# Reading a minibinder interface, substitution by substitution

The target, a response regulatory domain-containing protein from Chitinophagaceae: MHAMKKRVLIFDDDADILHVCTIVLETSGFEVATQNNCHDIVKKVADCRPDVILLDNKIPPTGGIVASQELKASIDYRGLPIVFFSANQDIARLAGEAGADFYIEKPFDLDHLVMMLRRACAGY

The starting design, an 85-residue minibinder: MEEEVQELVEIEMARFRRQLRRYDLSEELREAVELAYREILERYFREMFEAAARGEDPAFALRRALRKAYDLMERFEERYRFSLQ

Backbone model:
Amino acid sequence: MHAMKKRVLIFDDDADILHVCTIVLETSGFEVATQNNCHDIVKKVADCRPDVILLDNKIPPTGGIVASQELKASIDYRGLPIVFFSANQDIARLAGEAGADFYIEKPFDLDHLVMMLRRACAGY
Amino acid sequence: MEEEVQELVEIEMARFRRQLRRYDLSEELREAVELAYREILERYFREMFEAAARGEDPAFALRRALRKAYDLMERFEERYRFSLQ
């Protein structure tokens, strides 16, 4: 019987940043999966079965807004928590367009990221 | 080669740790960040030596590895600001 770890699926096109996030979040008690693009995001999410998505706004090919909207349009995944992050100054509006459940403006604290992901996974 | 990789890694880790001391991180998070950074640096310098062994100009391979190491902190900070107290 495996531990009841929550799984984060991270979308970011920087492999080194994905590596850092993976180690940090695994140290914080998450199971982590990564993708370097959002092509076929619904299939990627279906294959991974994550508990929460961490989504970079600049993720190729479409960007995080379109990717998030695609997931929210799916009846299977509209309830899946999405934590959206961007360096864009208008992040509140962009998160609203994306239908994102949470957003984090870059730069941000790593301990704040961990806390936000834990809250997103709590699901109530 | 492994000894040389570790020498370069230690030089860059000393710089990284000095910069990291500016931030208030939990012990657990600090250890995780240092581990991640060390693993990435080891890969950069191993790739440098492998490229040189395949015939790439050693000076070019070294400059590329050092640039990647130098830029890593900036790329990380652009995404993840450490907490300050």
């Amino acid at each position: 019987m495996h531990a009841m770890k929550k799984r984060v699926l991270i979308f970011d096109d920087d492999a080194d940043i994905l590596h850092v996030c993976t180690i940090v979040l695994e140290t914080s008690g998450f199971e982590v999966a990564t993708q370097n693009n959002c092509h076929d995001i619904v299939k990627k999410v279906a294959d991974c079965r994550p508990d929460v998505i961490l989504l970079d706004n600049k993720i190729p090919p479409t960007g995080g807004i379109v990717a998030s909207q695609e997931l929210k349009a799916s009846i299977d995944y509209r309830g899946l928590p999405i934590v959206f992050f961007s360096a864009n100054q208008d992040i509140a509006r962009l998160a609203g367009e994306a239908g994102a459940d949470f957003y984090i403006e870059k730069p941000f604290d790593l301990d704040h990221l961990v806390m936000m992901l834990r809250r997103a996974c709590a699901g109530y | 080669m492994e000894e040389e990789v570790q020498e370069l890694v230690e030089i860059e880790m000393a710089r990284f740790r000095r910069q990291l001391r500016r931030y208030d991180l939990s012990e657990e998070l600090r250890e995780a960040v240092e581990l991640a950074y060390r693993e990435i640096l080891e890969r950069y310098f191993r790739e440098m030596f492998e490229a040189a062994a395949r015939g790439e100009d050693p000076a070019f391979a070294l400059r590329r590895a050092l640039r990647k190491a130098y830029d890593l902190m900036e790329r990380f900070e652009e995404r993840y600001r450490f907490s300050l107290q």

The target's site includes a helical stretch from Ala15 to Thr27, where Ile17, Val20, Ile23 and Val24 form a hydrophobic strip near the polar Asp16 and His19. Beside it lie Asp14 in one loop, Pro107, Phe108 and Asp109 in another, and the helical Leu110, Asp111 and His112. The binder meets this surface with its helices 2 and 3.

All structures and outcomes here are computed predictions, plausible but never checked by measurement. Each trial makes substitutions in the incumbent, the best binder design so far, and is judged against it.

## Trial 1: Phe76→Tyr, Arg79→Leu and Tyr80→Leu

Q: Are Phe76→Tyr, Arg79→Leu and Tyr80→Leu together an upgrade for binding?

A: No, they are a large predicted downgrade, and the variant cannot be placed reliably. In the starting design, Phe76 rests against the target's Ile17, Val20 and Leu110, Arg79 forms salt bridges with its Asp12 and Asp13, and Tyr80 lies among its Ile17, Cys21, Phe108, Leu110 and Leu113. With all of these helix 3 positions changed at once, none can be singled out.

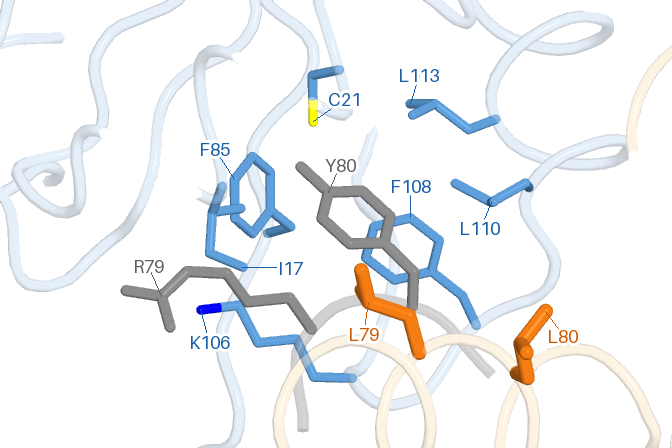
Arg79→Leu and Tyr80→Leu laid onto the earlier pose, with old side chains gray, new ones orange, and target residues including Ile17, Phe108 and Leu110 blue. In every panel, a dashed line is a polar contact in that particular model; the text counts only contacts that most of the models share.

## Trial 2: Ala36→Leu

Q: Does Ala36→Leu make a stronger binder than the incumbent, or a weaker one?

A: A weaker one, by prediction, with an uncertain pose. Ala36, on helix 2, nestles against the target's Val20 and Ile23. Leucine matches their hydrophobic character, but probably needs more room than the helices leave between them.

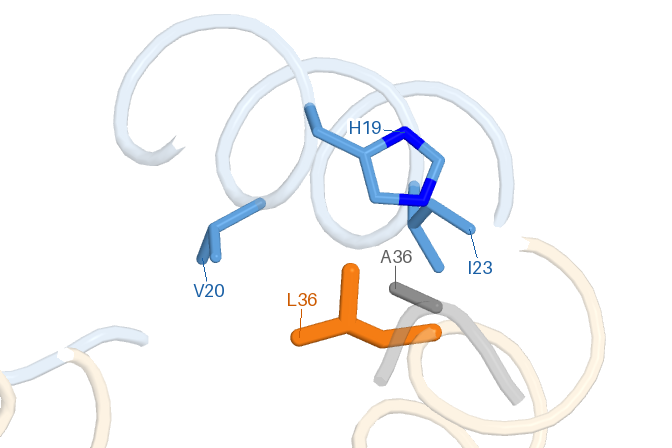
Ala36→Leu beside the target's His19, Val20 and Ile23.

## Trial 3: Tyr80→Met

Q: How does Tyr80→Met alter the interaction with the target?

A: The predicted interaction is enhanced, and this variant becomes the incumbent. Met80 keeps tyrosine's contacts with the target's Phe108 and Leu110 but gives up Ile17, Cys21 and Leu113. The binder's Arg79 gains a backbone hydrogen bond to the target's Phe108, while its Leu29 loses the target's Leu110. A slimmer, flexible side chain may let helix 3 settle better against the loop.

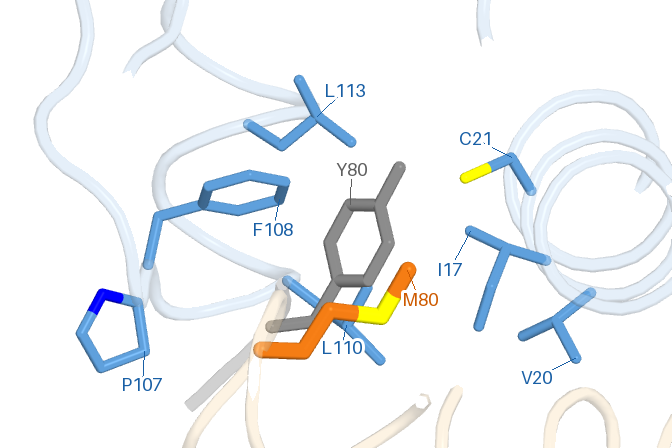
Tyr80→Met among target residues including Ile17, Cys21, Phe108 and Leu110.

## Trial 4: Ala32→Asp, Arg43→Tyr and Met80→Tyr

Q: Any binding penalty from combining Ala32→Asp, Arg43→Tyr and Met80→Tyr?

A: Yes, a heavy predicted penalty, with no dependable pose. The combination puts a charge where Ala32 meets the target's Val24 and Thr27, removes the arginine that pairs with the target's Asp16, and reverses the previous gain at position 80. Any of these could contribute.

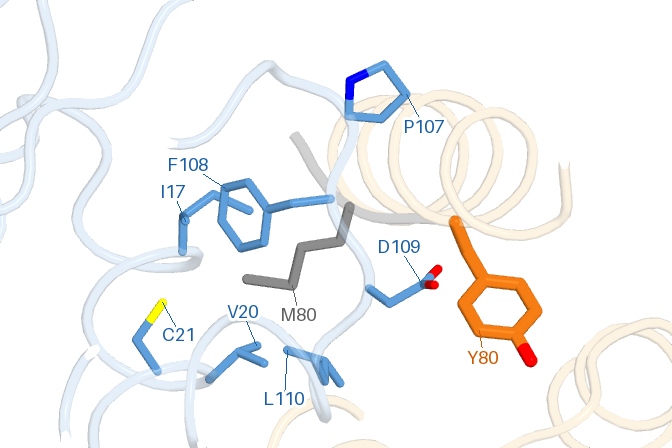
Met80→Tyr laid onto the earlier pose, near the target's Ile17, Phe108 and Leu110.

## Trial 5: Glu39→Lys

Q: Is Glu39→Lys an upgrade over the incumbent?

A: No, it is a steep predicted downgrade, and the binder's placement becomes unclear. Glu39, on helix 2, lies against the target's His19 and hydrogen-bonds to it. Glutamate can accept a hydrogen bond from histidine and a charged lysine cannot, which may explain the loss.

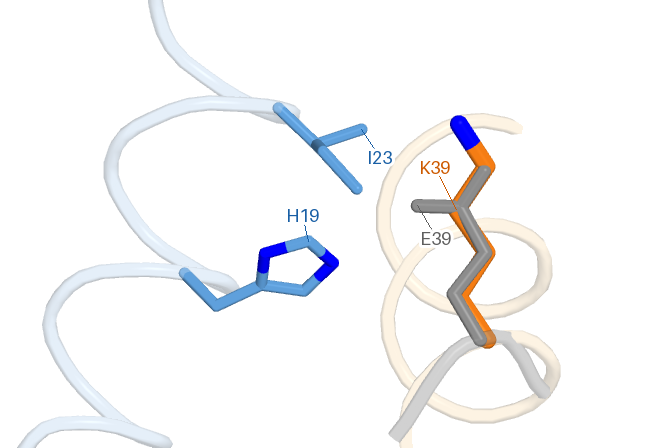
Glu39→Lys beside the target's His19 and Ile23.

## Trial 6: Ala32→Asp

Q: With Ala32→Asp alone, is the binder stronger or weaker?

A: Much weaker, the model predicts, and it finds no convincing pose. Alanine's methyl group fits against the target's Val24 and Thr27, where a larger, charged aspartate would probably be crowded and stripped of water. This substitution is enough to produce a loss like trial 4's, though that does not clear the others made there.

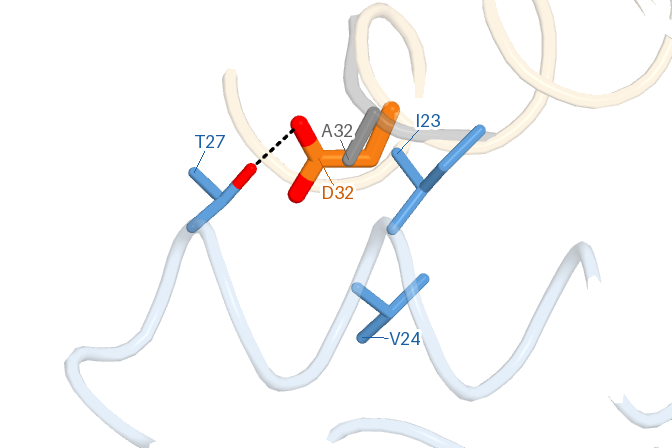
Ala32→Asp facing the target's Ile23, Val24 and Thr27.

## Trial 7: Leu72→Glu

Q: What does Leu72→Glu do to the interaction?

A: The predicted interaction is greatly diminished, leaving the pose in doubt. Leu72, on helix 3, touches the target's Asp16, and the target's Asp14 is nearby. Glutamate would bring negative charge to an already acidic patch, so repulsion is a likely cause.

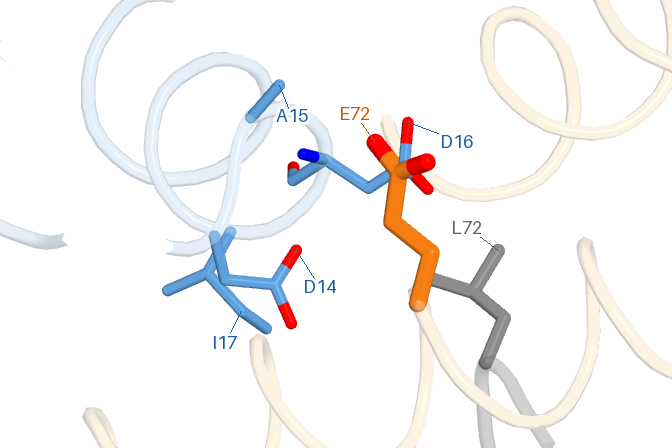
Leu72→Glu laid onto the earlier pose, near the target's Asp14, Ala15, Asp16 and Ile17.

## Trial 8: Ala32→Tyr

Q: Is there a binding penalty for Ala32→Tyr?

A: Yes, a large one is predicted, and no trustworthy complex emerges. Tyrosine is uncharged, yet like aspartate it is a poor replacement for the alanine facing the target's Val24 and Thr27. Both are bigger than alanine, which points to a shortage of space.

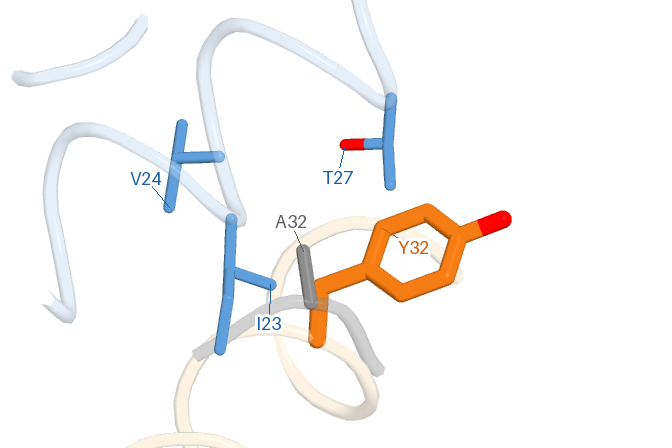
Ala32→Tyr next to the target's Ile23, Val24 and Thr27.

## Trial 9: Glu78→Val

Q: Does Glu78→Val count as an upgrade?

A: No, it is a major predicted downgrade, with an unreliable pose. Glu78 only grazes the target's Lys106 and Pro107, so the contacts explain little. Valine branches at its β-carbon, a shape helices tend to disfavor, and it may unsettle this part of helix 3.

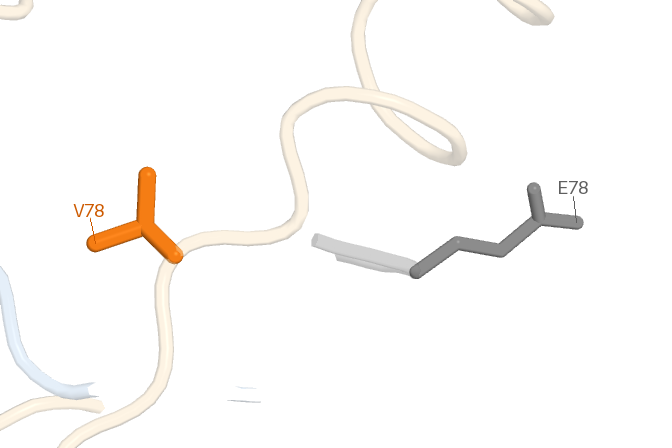
Glu78→Val laid onto the earlier pose, with no target residue near enough to draw.

## Trial 10: Glu77→Ile

Q: Which describes the Glu77→Ile variant, stronger or weaker than the incumbent?

A: Far weaker in the prediction, and its position on the target is unresolved. Glu77 just brushes the target's Pro107, so no important contact is at stake. Isoleucine is also β-branched, and the cost may again lie within the binder's own helix.

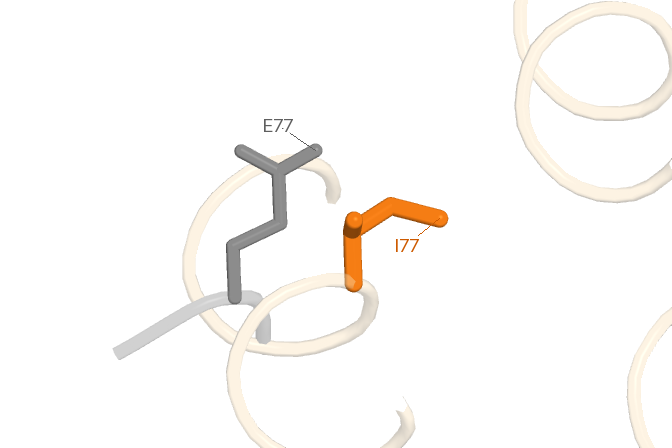
Glu77→Ile, with no target residue within drawing range.

## Trial 11: Glu77→Tyr

Q: How does the interaction respond to Glu77→Tyr?

A: It is predicted to be diminished, though less than with isoleucine. Tyr77 skims the target's Pro107 just as glutamate does, so the ring finds no new surface to cover. The binder's Arg79 gains a close contact with the target's Asp12, and nothing in the contacts accounts for the decline.

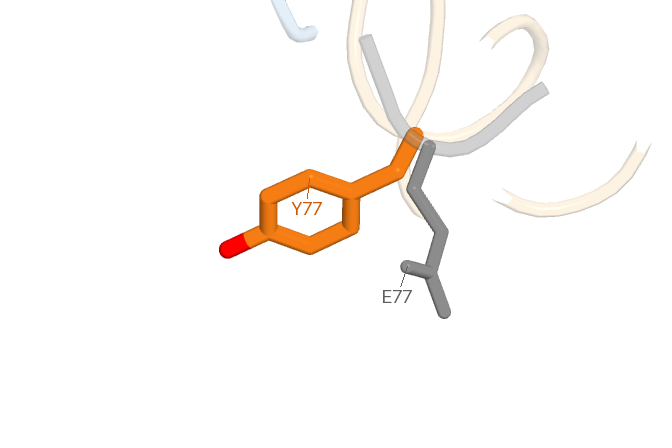
Glu77→Tyr, with no target residue close enough to show.

## Trial 12: Arg79→Asp

Q: Any penalty from Arg79→Asp?

A: Yes, a severe predicted penalty, with no credible pose. In the incumbent, Arg79 forms salt bridges with the target's Asp12, Asp13 and Asp14 and touches its Ile17, although it also comes close to the target's like-charged Lys106. Aspartate would probably be repelled by that acidic cluster, and it offers little to hydrophobic neighbors.

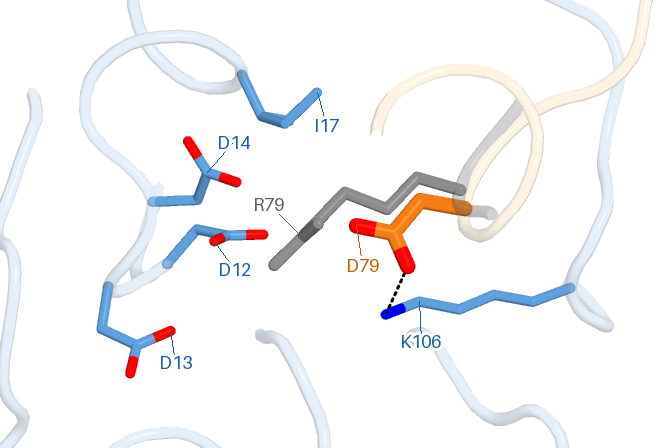
Arg79→Asp near the target's Asp12, Asp13, Asp14, Ile17 and Lys106.

## Trial 13: Ala36→Asn

Q: Is Ala36→Asn an upgrade for binding?

A: No, it is a large predicted downgrade, and the model cannot settle on a pose. Asparagine would push a polar amide against the target's Val20 and Ile23. Leucine's loss here was milder, suggesting that extra size is costly and that size combined with polarity is costlier.

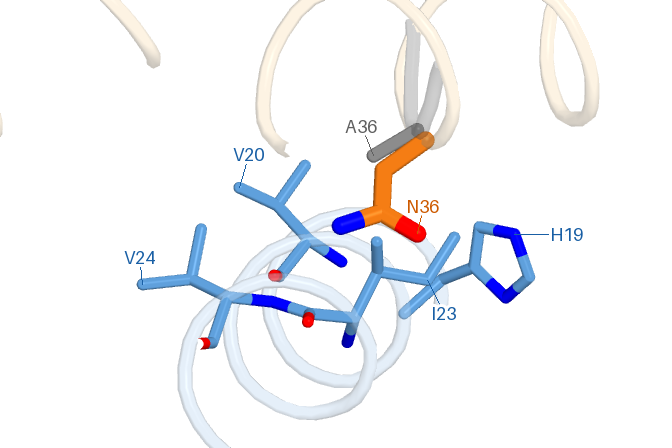
Ala36→Asn laid onto the earlier pose, by the target's His19, Val20, Ile23 and Val24.

## Trial 14: Arg79→Met

Q: Does Arg79→Met give a stronger binder or a weaker one?

A: A stronger one, by prediction, and it takes over as the incumbent. The salt bridges go, and Met79 instead lies against the target's Val20, Phe108 and Leu110, with its backbone hydrogen bond moving from Phe108 to Leu110.

The interface shifts around it. The binder's Met80 leaves the target's Phe108 and Leu110, and its Leu72 leaves the target's Asp16. Meanwhile the binder's Leu29 reaches the target's Val24 and Leu110, and its Glu78 meets the target's Pro107. Met79 appears to take over the hydrophobic patch from Met80, and burial there may be worth more than arginine's charge pairs.

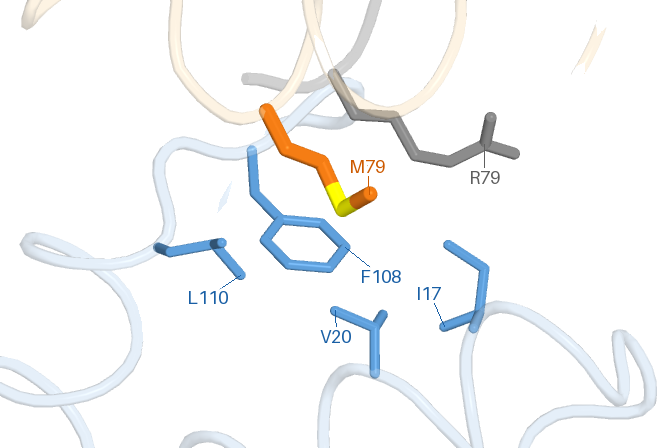
Arg79→Met, with the old binder laid onto the new pose, by the target's Ile17, Val20, Phe108 and Leu110.

## Trial 15: Leu29→Pro

Q: What effect does Leu29→Pro have on the interaction?

A: The predicted interaction is sharply diminished, and the pose becomes doubtful. Leu29 now extends from helix 2 to the target's Val24 and Leu110. Proline probably lacks that reach, and its ring may also distort the helix backbone.

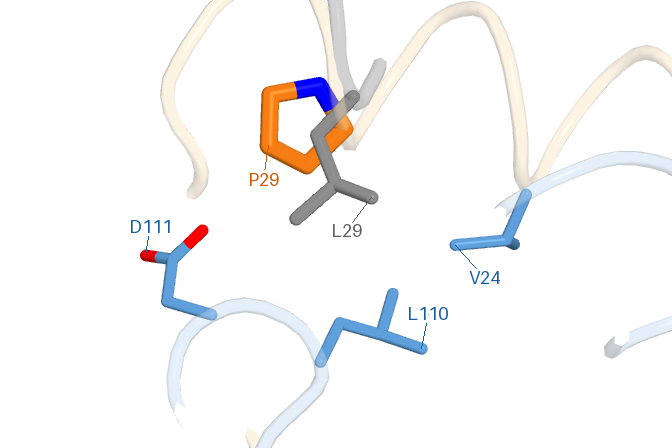
Leu29→Pro near the target's Val24, Leu110 and Asp111.

## Trial 16: Glu77→Lys

Q: Does Glu77→Lys carry a binding penalty?

A: None; it is a predicted bonus, and the variant is the new incumbent. Neither side chain holds a lasting contact with the target, although elsewhere the binder's Arg43 gains a hydrogen bond to the target's His19. Unlike isoleucine or tyrosine, lysine is both helix-friendly and at home in water. Its positive charge may also suit this acidic site from a distance.

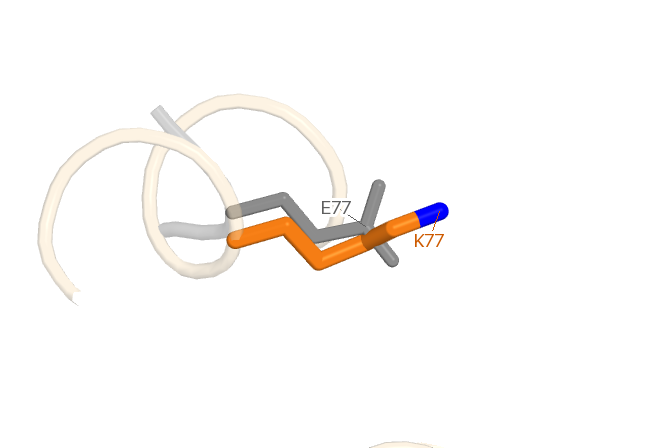
Glu77→Lys, with no target residue near enough to appear.

## Trial 17: Glu27→Pro, Pro58→Leu and Glu78→Leu

Q: Do Glu27→Pro, Pro58→Leu and Glu78→Leu add up to an upgrade?

A: Yes, a predicted upgrade, and all three pass into the incumbent. Binder positions 27 and 58 stay clear of any consistent target contact. Leu78 lies against the target's Pro107 as glutamate did, and the binder's Glu28 loses the target's Thr27.

Leucine suits a proline ring and favors helices more than the valine of trial 9. Removing glutamates might also ease repulsion from the target. The contacts do not explain the gain, however, and no single substitution can be credited.

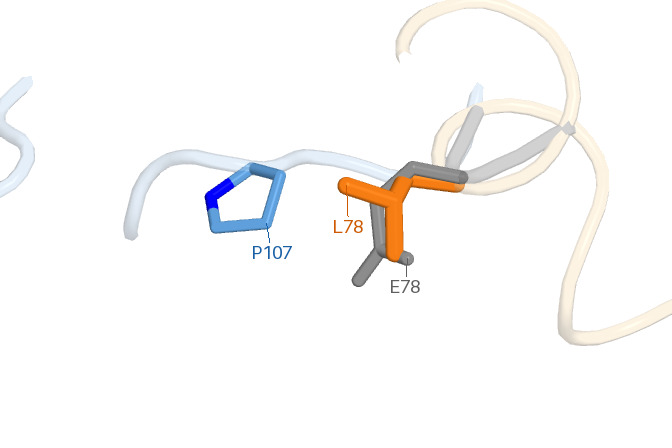
Glu78→Leu beside the target's Pro107.

## Trial 18: Ala32→Trp

Q: Is the Ala32→Trp variant a stronger or a weaker binder?

A: A much weaker one, as modelled, with no secure placement. Tryptophan puts the largest side chain where alanine meets the target's Val24 and Thr27. Together with aspartate and tyrosine, it suggests that the helices approach too closely here for added bulk.

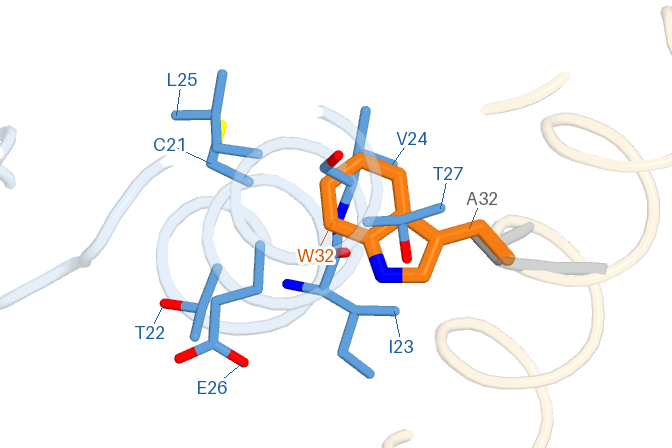
Ala32→Trp laid onto the earlier pose, against the target's Cys21 to Thr27.

## Trial 19: Leu29→Met

Q: How does Leu29→Met change the interaction?

A: It leaves the predicted interaction about the same, so the incumbent stays. By now Leu29 touches only the target's Val24, and Met29 extends to its Leu110 and Asp111 as well. The wider reach brings no clear gain, and either hydrophobic side chain seems to serve.

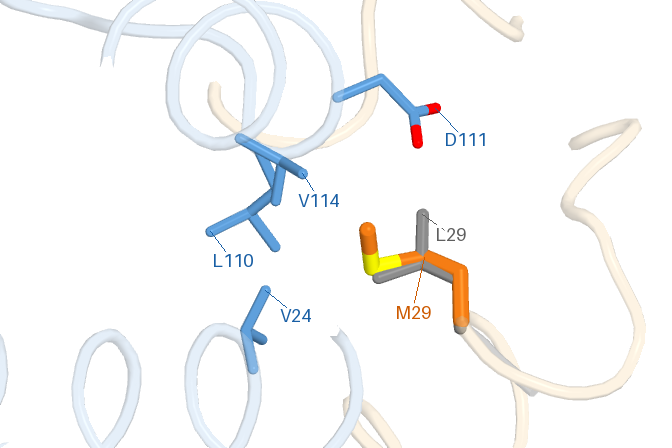
Leu29→Met near the target's Val24, Leu110, Asp111 and Val114.

## The final design

The best design overall comes from trial 17 and carries Glu27→Pro, Pro58→Leu, Glu77→Lys, Glu78→Leu, Arg79→Met and Tyr80→Met. It is predicted to bind far better than the starting design, and its interface is modelled with confidence.

Its sequence: MEEEVQELVEIEMARFRRQLRRYDLSPELREAVELAYREILERYFREMFEAAARGEDLAFALRRALRKAYDLMERFKLMMRFSLQ

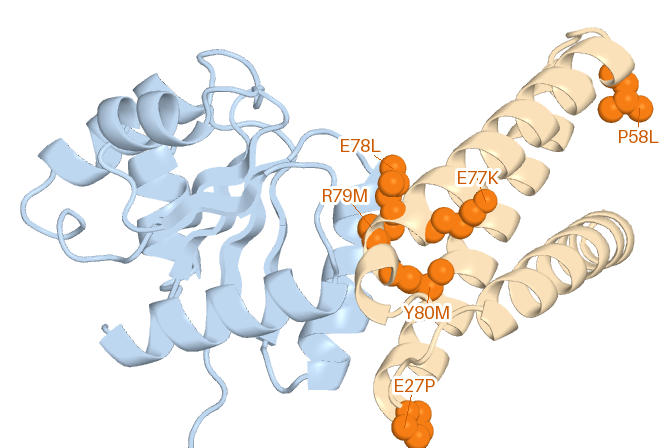
The final complex, with the target pale blue, the binder pale orange, and side chains that differ from the start as orange spheres.

## What this target wants from a binder

The predictions favor a close hydrophobic fit along the target's Val20, Ile23 and Val24. On the binder, that means small alanines at 32 and 36 and leucine or methionine at 29. The binder's Leu35 and Phe76 also cover this strip, though neither is tested alone.

Toward the target's Phe108 and Leu110, they favor methionine at binder position 79, which combines hydrophobic contact with a backbone hydrogen bond. Methionine also beats tyrosine at 80, although it ends up without a direct contact. The binder's Leu78, Arg81 and Phe82 line the target's loop from Pro107 to Asp109, and lysine is the preferred residue tried at binder position 77.

At the polar edge, the modelled design keeps Glu39 for the target's His19, Arg43 and Tyr44 for its Asp16, and Arg75 for its Asp14. Of these binder residues, only Glu39 is tested alone.

The predictions disfavor added bulk or polarity at binder positions 32 and 36, acids at 72 and 79, lysine at 39, proline at 29, isoleucine or tyrosine at 77, and valine at 78.